# What Makes a Minibinder Fit the Spo0A C-Terminal Domain

The target is the sporulation initiation factor Spo0A C-terminal domain-containing protein from Fournierella sp.

Target sequence: MNIEREIFEELNRLGVPANLRGRDYIETAIELLMNVPGMGQQITRKLYPSVAKQYDTTPNRAERAIRHAVEVSWERGDPDTLRAYFGHTVRPTIKPTNSEYLCMVARRLAMRIDEGEG

Starting binder sequence: SLEEERIRAAFSILRRMYRAMEAGDREEAERLKREFREAVRRILRESPTLDRKTRVSLEFLLEVVEDQ

Predicted complex (target, then binder):
Amino acid sequence: MNIEREIFEELNRLGVPANLRGRDYIETAIELLMNVPGMGQQITRKLYPSVAKQYDTTPNRAERAIRHAVEVSWERGDPDTLRAYFGHTVRPTIKPTNSEYLCMVARRLAMRIDEGEG
Amino acid sequence: SLEEERIRAAFSILRRMYRAMEAGDREEAERLKREFREAVRRILRESPTLDRKTRVSLEFLLEVVEDQ
């Protein structure tokens, strides 16, 4: 199973353009989160410094680039895909926070890969 | 390679740790936490040529697990 390929394809379906500055950052963030199920939203304090370390940038720049990618995804993503990820929430028409977006995508990908492995 | 096998083993320990936490087995989770930390520290110490992505990932996981 190629986890990097799965993340790449899902972000395409979610409407994150491959040429955004934050595309690599959000891919890395999701991959890191897939390893820590159930950590909740407080994990993002460690996430942005780690993404920043990977790409020689700052945590604030990583956060802003990911926020932009989430905004583009919410605005332009495939409606059926967005509904599958976020349509079960209490307020499904409200844009998720970075933490909500990242954690939900990571959780669903992790579950899909585990089911595929058996 | 031995490096790849050690990395896979470390991630396996991590998954088992989270399963123990979900099951409420605090003793097993704490044992696996210690085992994971030692496995990762060994990789970081003995594989100085690790690619940046893998090194960052392992360091992230050490920090997260320490706060557990």

Everything below, structures and binding outcomes alike, is computed from models of the target and binder together; none of it is measured.

## Helix 3, position 60

Problem: The template, meaning the best design so far, is for now the starting design. Its F60 sits on helix 3 and lies against target residues L32, V36, I43, K46, L47 and S50. With respect to the target, does the F60→L variant bind more tightly than the template?

Solution: No; binding is predicted to be far weaker. The model no longer places residue 60 against the target with any confidence, so there are no new contacts to read. Leucine is greasy too, but it has no aromatic ring, and the likely inference is that this pocket needs the ring's breadth. The template stays as it is.

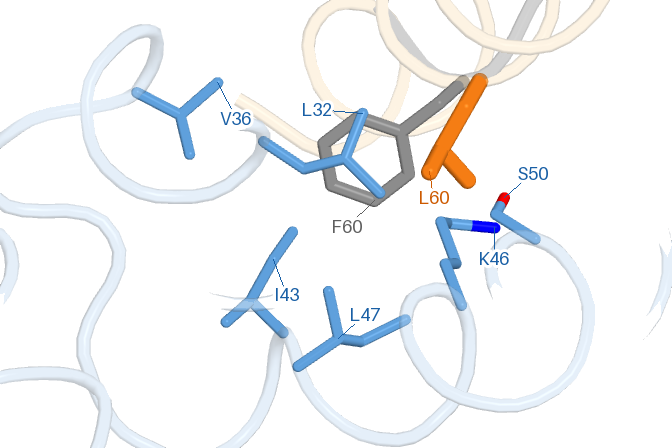
Close-up of F60→L laid onto the earlier design's pose, with the old side chain gray, the new one orange, and target residues L32, V36, I43, K46, L47 and S50 blue. Throughout, dashed lines are the polar contacts of just the one model drawn; the discussion ignores those that don't recur across predictions.

Problem: Now keep the ring and add a hydroxyl group. F60 still touches the same six target residues. We are deciding which designs to keep, so should the F60→Y variant bind the target worse than the template?

Solution: Yes, far worse, according to the prediction. Again the model finds no dependable placement for the new side chain. Tyrosine differs from phenylalanine only by that polar hydroxyl, so perhaps a largely greasy pocket has no good place for it. The template is unchanged.

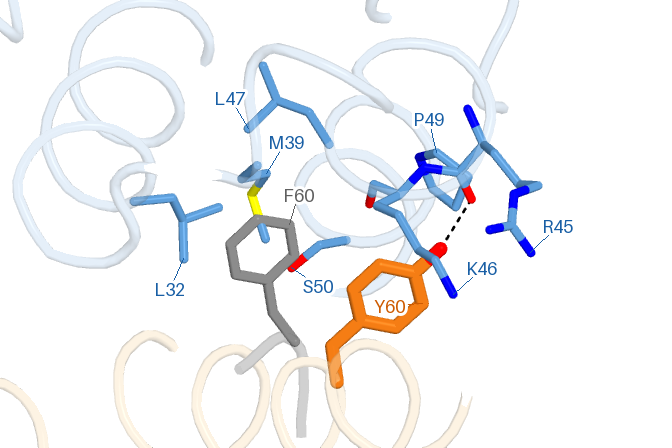
Close-up of F60→Y, with target residues L32, M39, R45, K46, L47, P49 and S50.

## Helix 1 and the far end of helix 3

Problem: Cross to helix 1, where the binder's F11 rests on the target's N35. Would you expect F11→T to loosen this binder's hold on the target?

Solution: Yes, the hold is predicted to loosen. T11 only grazes N35. Elsewhere the binder's S57 gains a hydrogen bond to the target's Q54, but Y18 loses M39, K53 loses its salt bridge with E4, and F60 loses I43. Threonine is much smaller than phenylalanine, so lost contact area is a reasonable suspicion. The substitution is dropped.

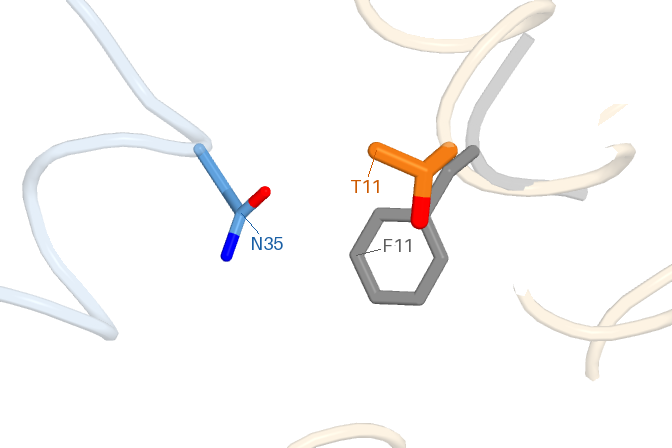
Close-up of F11→T, with target residue N35.

Problem: E63, toward the end of helix 3, makes only slight contact with the target's K46. Classify the effect of E63→S on interface affinity: enhancing, neutral or detrimental?

Solution: Enhancing, by prediction. S63 forms a hydrogen bond to K46, while Y18 gives up its contact with M39. The new bond may help, though trading a negative charge for a neutral group beside a lysine is not an obvious gain, and the contacts explain the result only in part. S63 is carried forward in the template.

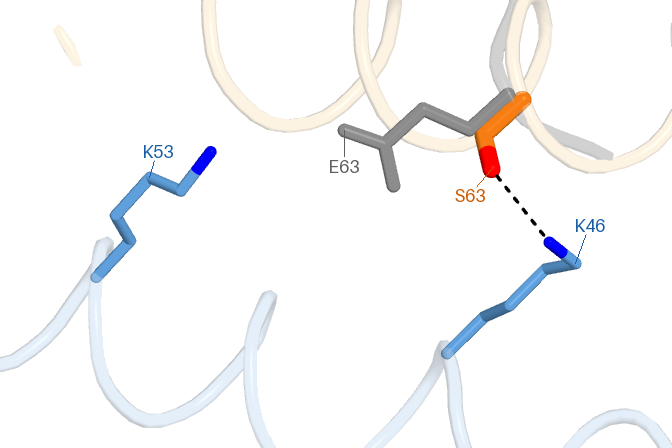
Close-up of E63→S, with target residues K46 and K53.

Problem: In this new template, Y18 on helix 1 lies against the target's V36 and P37. Assuming the Y18→I variant were built, would it beat the template at binding the target?

Solution: Probably not; the two are predicted to be about even. I18 keeps V36 and lets go of P37, while the neighboring L14 picks up contact with V36. Isoleucine is also greasy, which may be enough for this spot. With no gain to bank, the template keeps Y18.

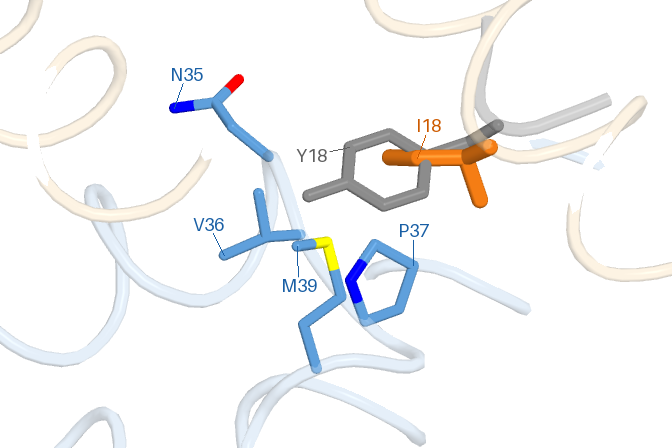
Close-up of Y18→I, with target residues N35, V36, P37 and M39.

Problem: L14, one turn of helix 1 before Y18, rests on the target's N35. With respect to the target, does the L14→M variant bind more tightly than the template?

Solution: No; binding is predicted to be much weaker. M14 merely brushes N35 and P37. The binder's R52 gains a salt bridge with the target's D56, but S63 loses its hydrogen bond to K46. Methionine's longer, more flexible chain may settle less well here, yet these modest shifts don't fully account for so large a drop. L14 stays.

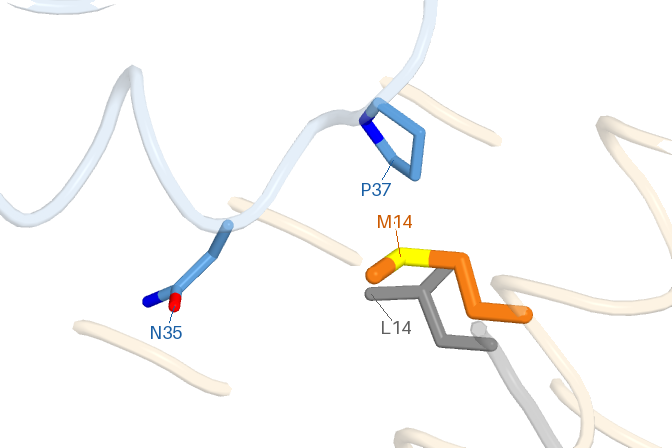
Close-up of L14→M, with target residues N35 and P37.

Problem: Next, a round with three substitutions at once. F11 rests on the target's N35, S57 on helix 3 scarcely meets L32, and Q68, in the loop at the chain's end, scarcely meets M39. Should the F11→L/S57→A/Q68→R variant bind the target worse than the template, and so be set aside?

Solution: Yes, far worse, by prediction. L11 and A57 make only marginal contact with N35 and L32, and R68 has no steady contact at all. R52 gains a salt bridge with the target's D56, and S63 now bonds to K46 through its backbone instead of its side chain. D67, however, loses both its packing and its salt bridge with K46. That lost charge pair may contribute, but the round cannot say which substitution is to blame. The template stands.

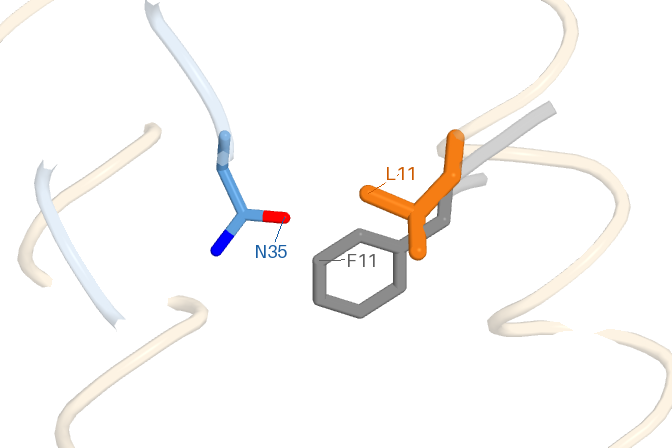
Close-up of F11→L, with target residue N35.

## Both helices, from V64 back to position 14

Problem: V64 on helix 3 lies against the target's V36 and M39. Would you expect V64→P to loosen this binder's hold on the target?

Solution: Yes, and by a large margin in the prediction. P64 touches I43 in place of V36 and M39. Proline fits poorly inside a helix, because its ring restricts the backbone and removes a hydrogen-bonding group, so a disturbed helix 3 is the likely reason. V64 remains.

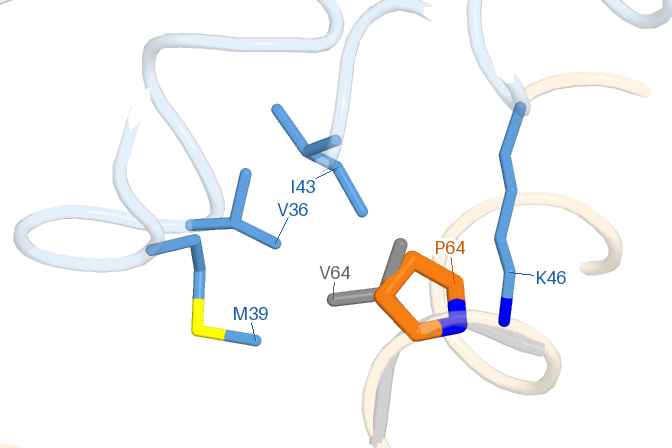
Close-up of V64→P, with target residues V36, M39, I43 and K46.

Problem: The binder's K53, early in helix 3, forms salt bridges with the target's E4 and E31. It also packs against Q54, and its backbone hydrogen-bonds to that residue. Classify the effect of K53→Y on interface affinity: enhancing, neutral or detrimental?

Solution: Detrimental, the prediction says. Y53 lies against E31 and Q54, but the charge pairs are gone. Nearby, R52 gains a salt bridge with the target's D56 and loses its hydrogen bond to the backbone of the target's own K53. Perhaps the tyrosine's contacts do not repay the lost charge pairing. The substitution is not kept.

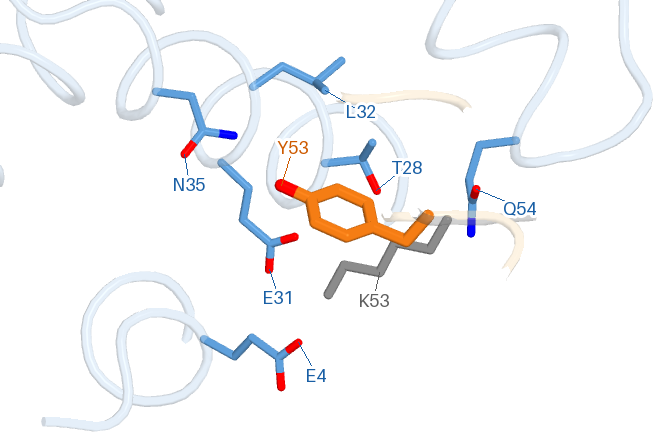
Close-up of K53→Y, with target residues E4, T28, E31, L32, N35 and Q54.

Problem: Return to helix 1, where L14 still packs against the target's N35. Assuming the L14→N variant were built, would it beat the template at binding the target?

Solution: Most likely, yes; it is predicted to bind better. N14 makes a hydrogen bond to the backbone of N35, and Y18 regains contact with M39. A polar side chain can pair with exposed backbone in a way leucine cannot, which plausibly accounts for the gain. N14 joins S63 in the template.

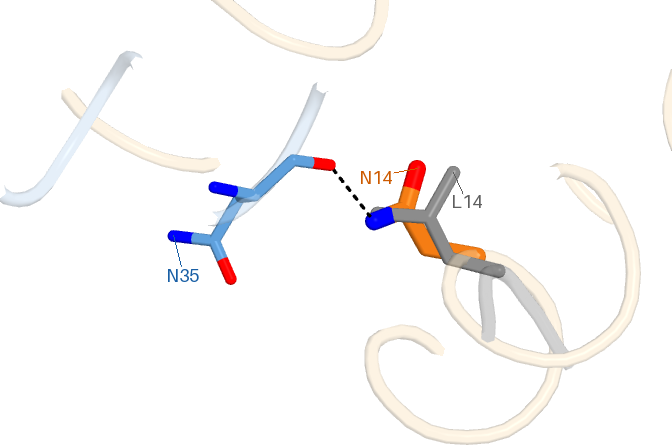
Close-up of L14→N, with target residue N35.

## Along helix 3

Problem: Three helix 3 positions change together. E59 forms a salt bridge with the target's K53, F60 packs against L32, V36, I43, K46, L47 and S50, and S63 now barely reaches K46. With respect to the target, does the E59→M/F60→H/S63→W variant bind more tightly than the template?

Solution: No; binding is predicted to be far weaker, and none of the three new side chains has a trustworthy position in the model. Methionine cannot replace E59's charge, and histidine is more polar than phenylalanine. Either loss could matter, but the round does not separate them, nor does it judge W63 alone. The template is unchanged.

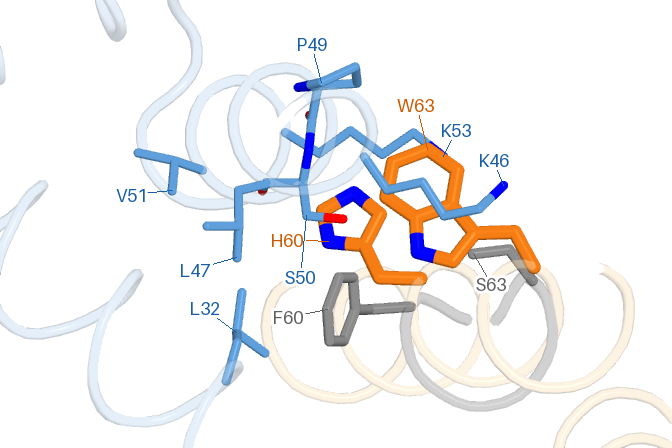
Close-up of F60→H and S63→W laid onto the earlier design's pose, with target residues L32, K46, L47, P49, S50, V51 and K53.

Problem: Another trio. The binder's K53 holds salt bridges with the target's E4 and E31, S57 hardly touches L32, and S63 hardly touches K46. If we are choosing designs to keep, should the K53→W/S57→L/S63→W variant bind the target worse than the template?

Solution: No, it should bind better, according to the prediction. W53 spreads over T28, E31, L32 and Q54, L57 packs against N35, and W63 covers K46 and P49. The salt bridges are lost, but larger, greasier side chains bring more contact surface, which may outweigh them. The credit belongs to the trio, since no member is tested alone. All three enter the template.

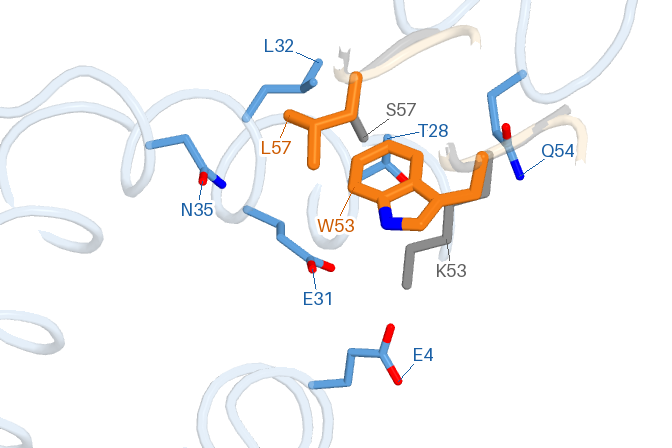
Close-up of K53→W and S57→L, with target residues E4, T28, E31, L32, N35 and Q54.

Problem: V64 now lies against the target's V36, M39 and I43. Would you expect V64→E to loosen this binder's hold on the target?

Solution: Yes, severely, by prediction. The model cannot settle E64 against the target. All three neighbors are greasy, and a negative charge is probably costly to bury among them. V64 stays in place.

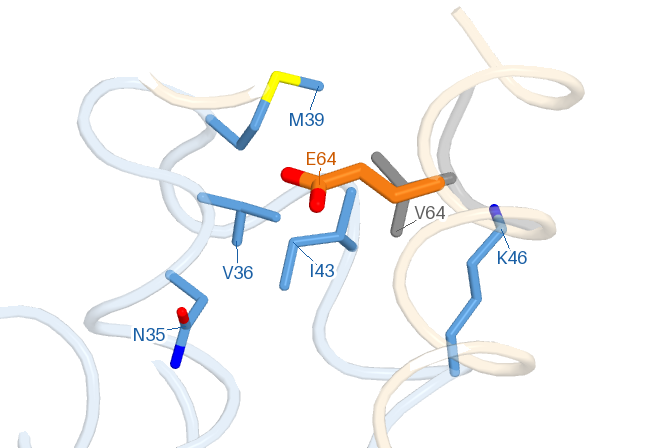
Close-up of V64→E laid onto the earlier design's pose, with target residues N35, V36, M39, I43 and K46.

Problem: Back to F60, which in the current template packs against the target's L32, V36, K46, L47 and S50. Classify the effect of F60→I on interface affinity: enhancing, neutral or detrimental?

Solution: Detrimental, and strongly so in the prediction, with no reliable placement for I60. Isoleucine is greasy but lacks a ring, so the result fits the idea that greasiness alone does not satisfy this pocket. The template keeps F60.

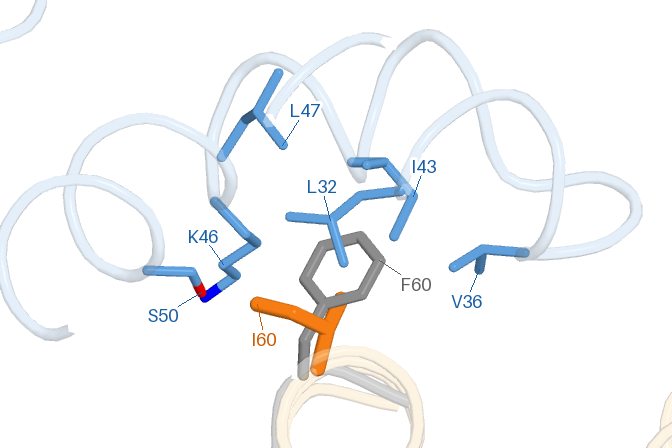
Close-up of F60→I, with target residues L32, V36, I43, K46, L47 and S50.

Problem: Consider both ends of helix 3 and the loop beyond. R52 packs on the target's Q54 and hydrogen-bonds to the backbone of K53 and Q54. D67 packs on K46 and forms salt bridges with R45 and K46, while Q68 just grazes M39. Assuming the R52→F/D67→N/Q68→E variant were built, would it beat the template at binding the target?

Solution: Probably not; it is predicted to fall far short, with none of the new side chains confidently placed. Phenylalanine cannot make arginine's hydrogen bonds, and asparagine lacks aspartate's charge. Both losses are plausible causes, but they arrive together and cannot be weighed separately. Nothing is carried forward.

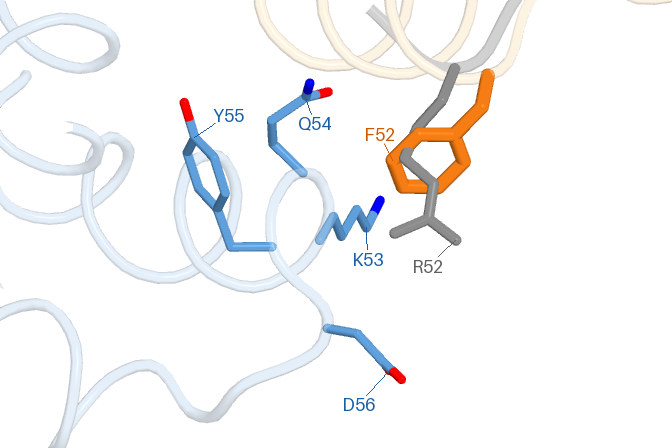
Close-up of R52→F laid onto the earlier design's pose, with target residues K53, Q54, Y55 and D56.

Problem: E22, on helix 1, has no steady contact with the target. W53 covers T28, E31, L32 and Q54, and W63 covers K46 and P49. With respect to the target, does the E22→R/W53→K/W63→E variant bind more tightly than the template?

Solution: No; binding is predicted to be weaker. K53 restores the salt bridges with E4 and E31, E63 packs on K46 alone, and L57 gains L32, while R22 still touches nothing steadily. Giving up the broad surface of two tryptophans is the likeliest cost, though the round cannot divide it between them. The template keeps both.

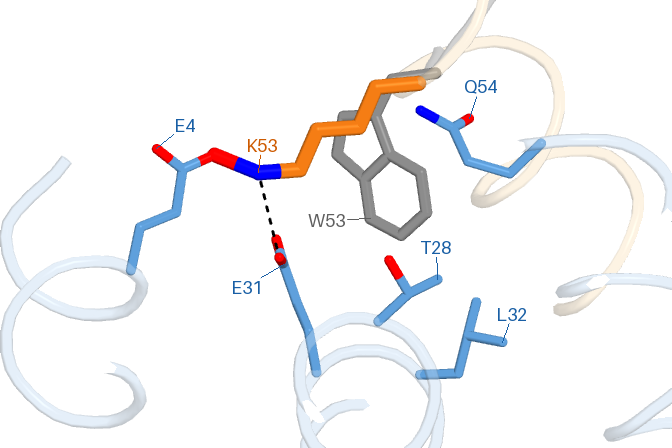
Close-up of W53→K, with target residues E4, T28, E31, L32 and Q54.

Problem: F60 still packs against the target's L32, V36, K46, L47 and S50. In choosing what to keep, should we expect the F60→K variant to bind the target worse than the template?

Solution: Yes, far worse, by prediction, and the model offers no dependable position for K60. A positive charge suits neither the greasy residues here nor the neighboring K46, which is positive itself. F60 is retained.

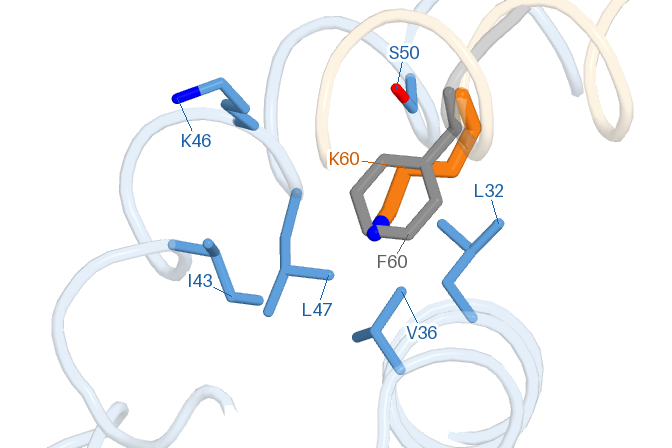
Close-up of F60→K laid onto the earlier design's pose, with target residues L32, V36, I43, K46, L47 and S50.

## The final design

The best design overall is the template as it now stands: the starting binder with N14, W53, L57 and W63. It is predicted to bind far better than the start.

Final binder sequence: SLEEERIRAAFSINRRMYRAMEAGDREEAERLKREFREAVRRILRESPTLDRWTRVLLEFLLWVVEDQ

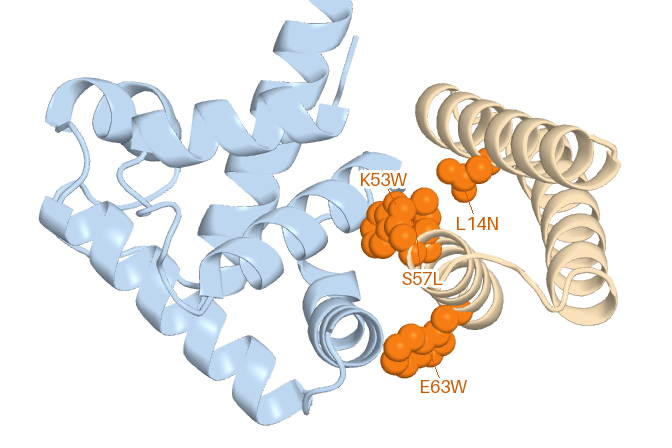
The whole final complex, with the target pale blue, the binder pale orange, and the side chains that differ from the start shown as orange spheres.

## What this target wants from a binder

The predictions favor, above all, a phenylalanine at position 60, set among the target's L32, V36, K46, L47 and S50. Leucine, isoleucine, tyrosine and lysine each fail badly there alone, and histidine fails in company. The lesson is to supply an aromatic ring without adding polarity or charge. Position 64 beside it favors a compact greasy side chain such as valine, facing V36, M39 and I43; avoid a buried acid, and avoid proline within the helix.

Around the target's N35, position 14 favors asparagine, which can bond to the backbone, over leucine or methionine. At position 11, phenylalanine is predicted to do better than threonine; leucine also fares badly there, but only alongside other changes. Position 18 is more forgiving, with tyrosine and isoleucine about equal.

Broad, greasy side chains at 53, 57 and 63 look favorable as a set, covering T28, L32, N35, K46 and P49, though their separate shares remain unknown. Size is not a guarantee, since tyrosine alone at 53 is predicted to be worse than lysine. At 63, serine improves on glutamate by itself, before tryptophan arrives with the trio.

Finally, charged and polar partners seem worth keeping at the rim: R52 for the backbone of the target's K53 and Q54, E59 for the target's K53, and D67 for R45 and K46. That advice is more tentative, because those residues change only in combination with others.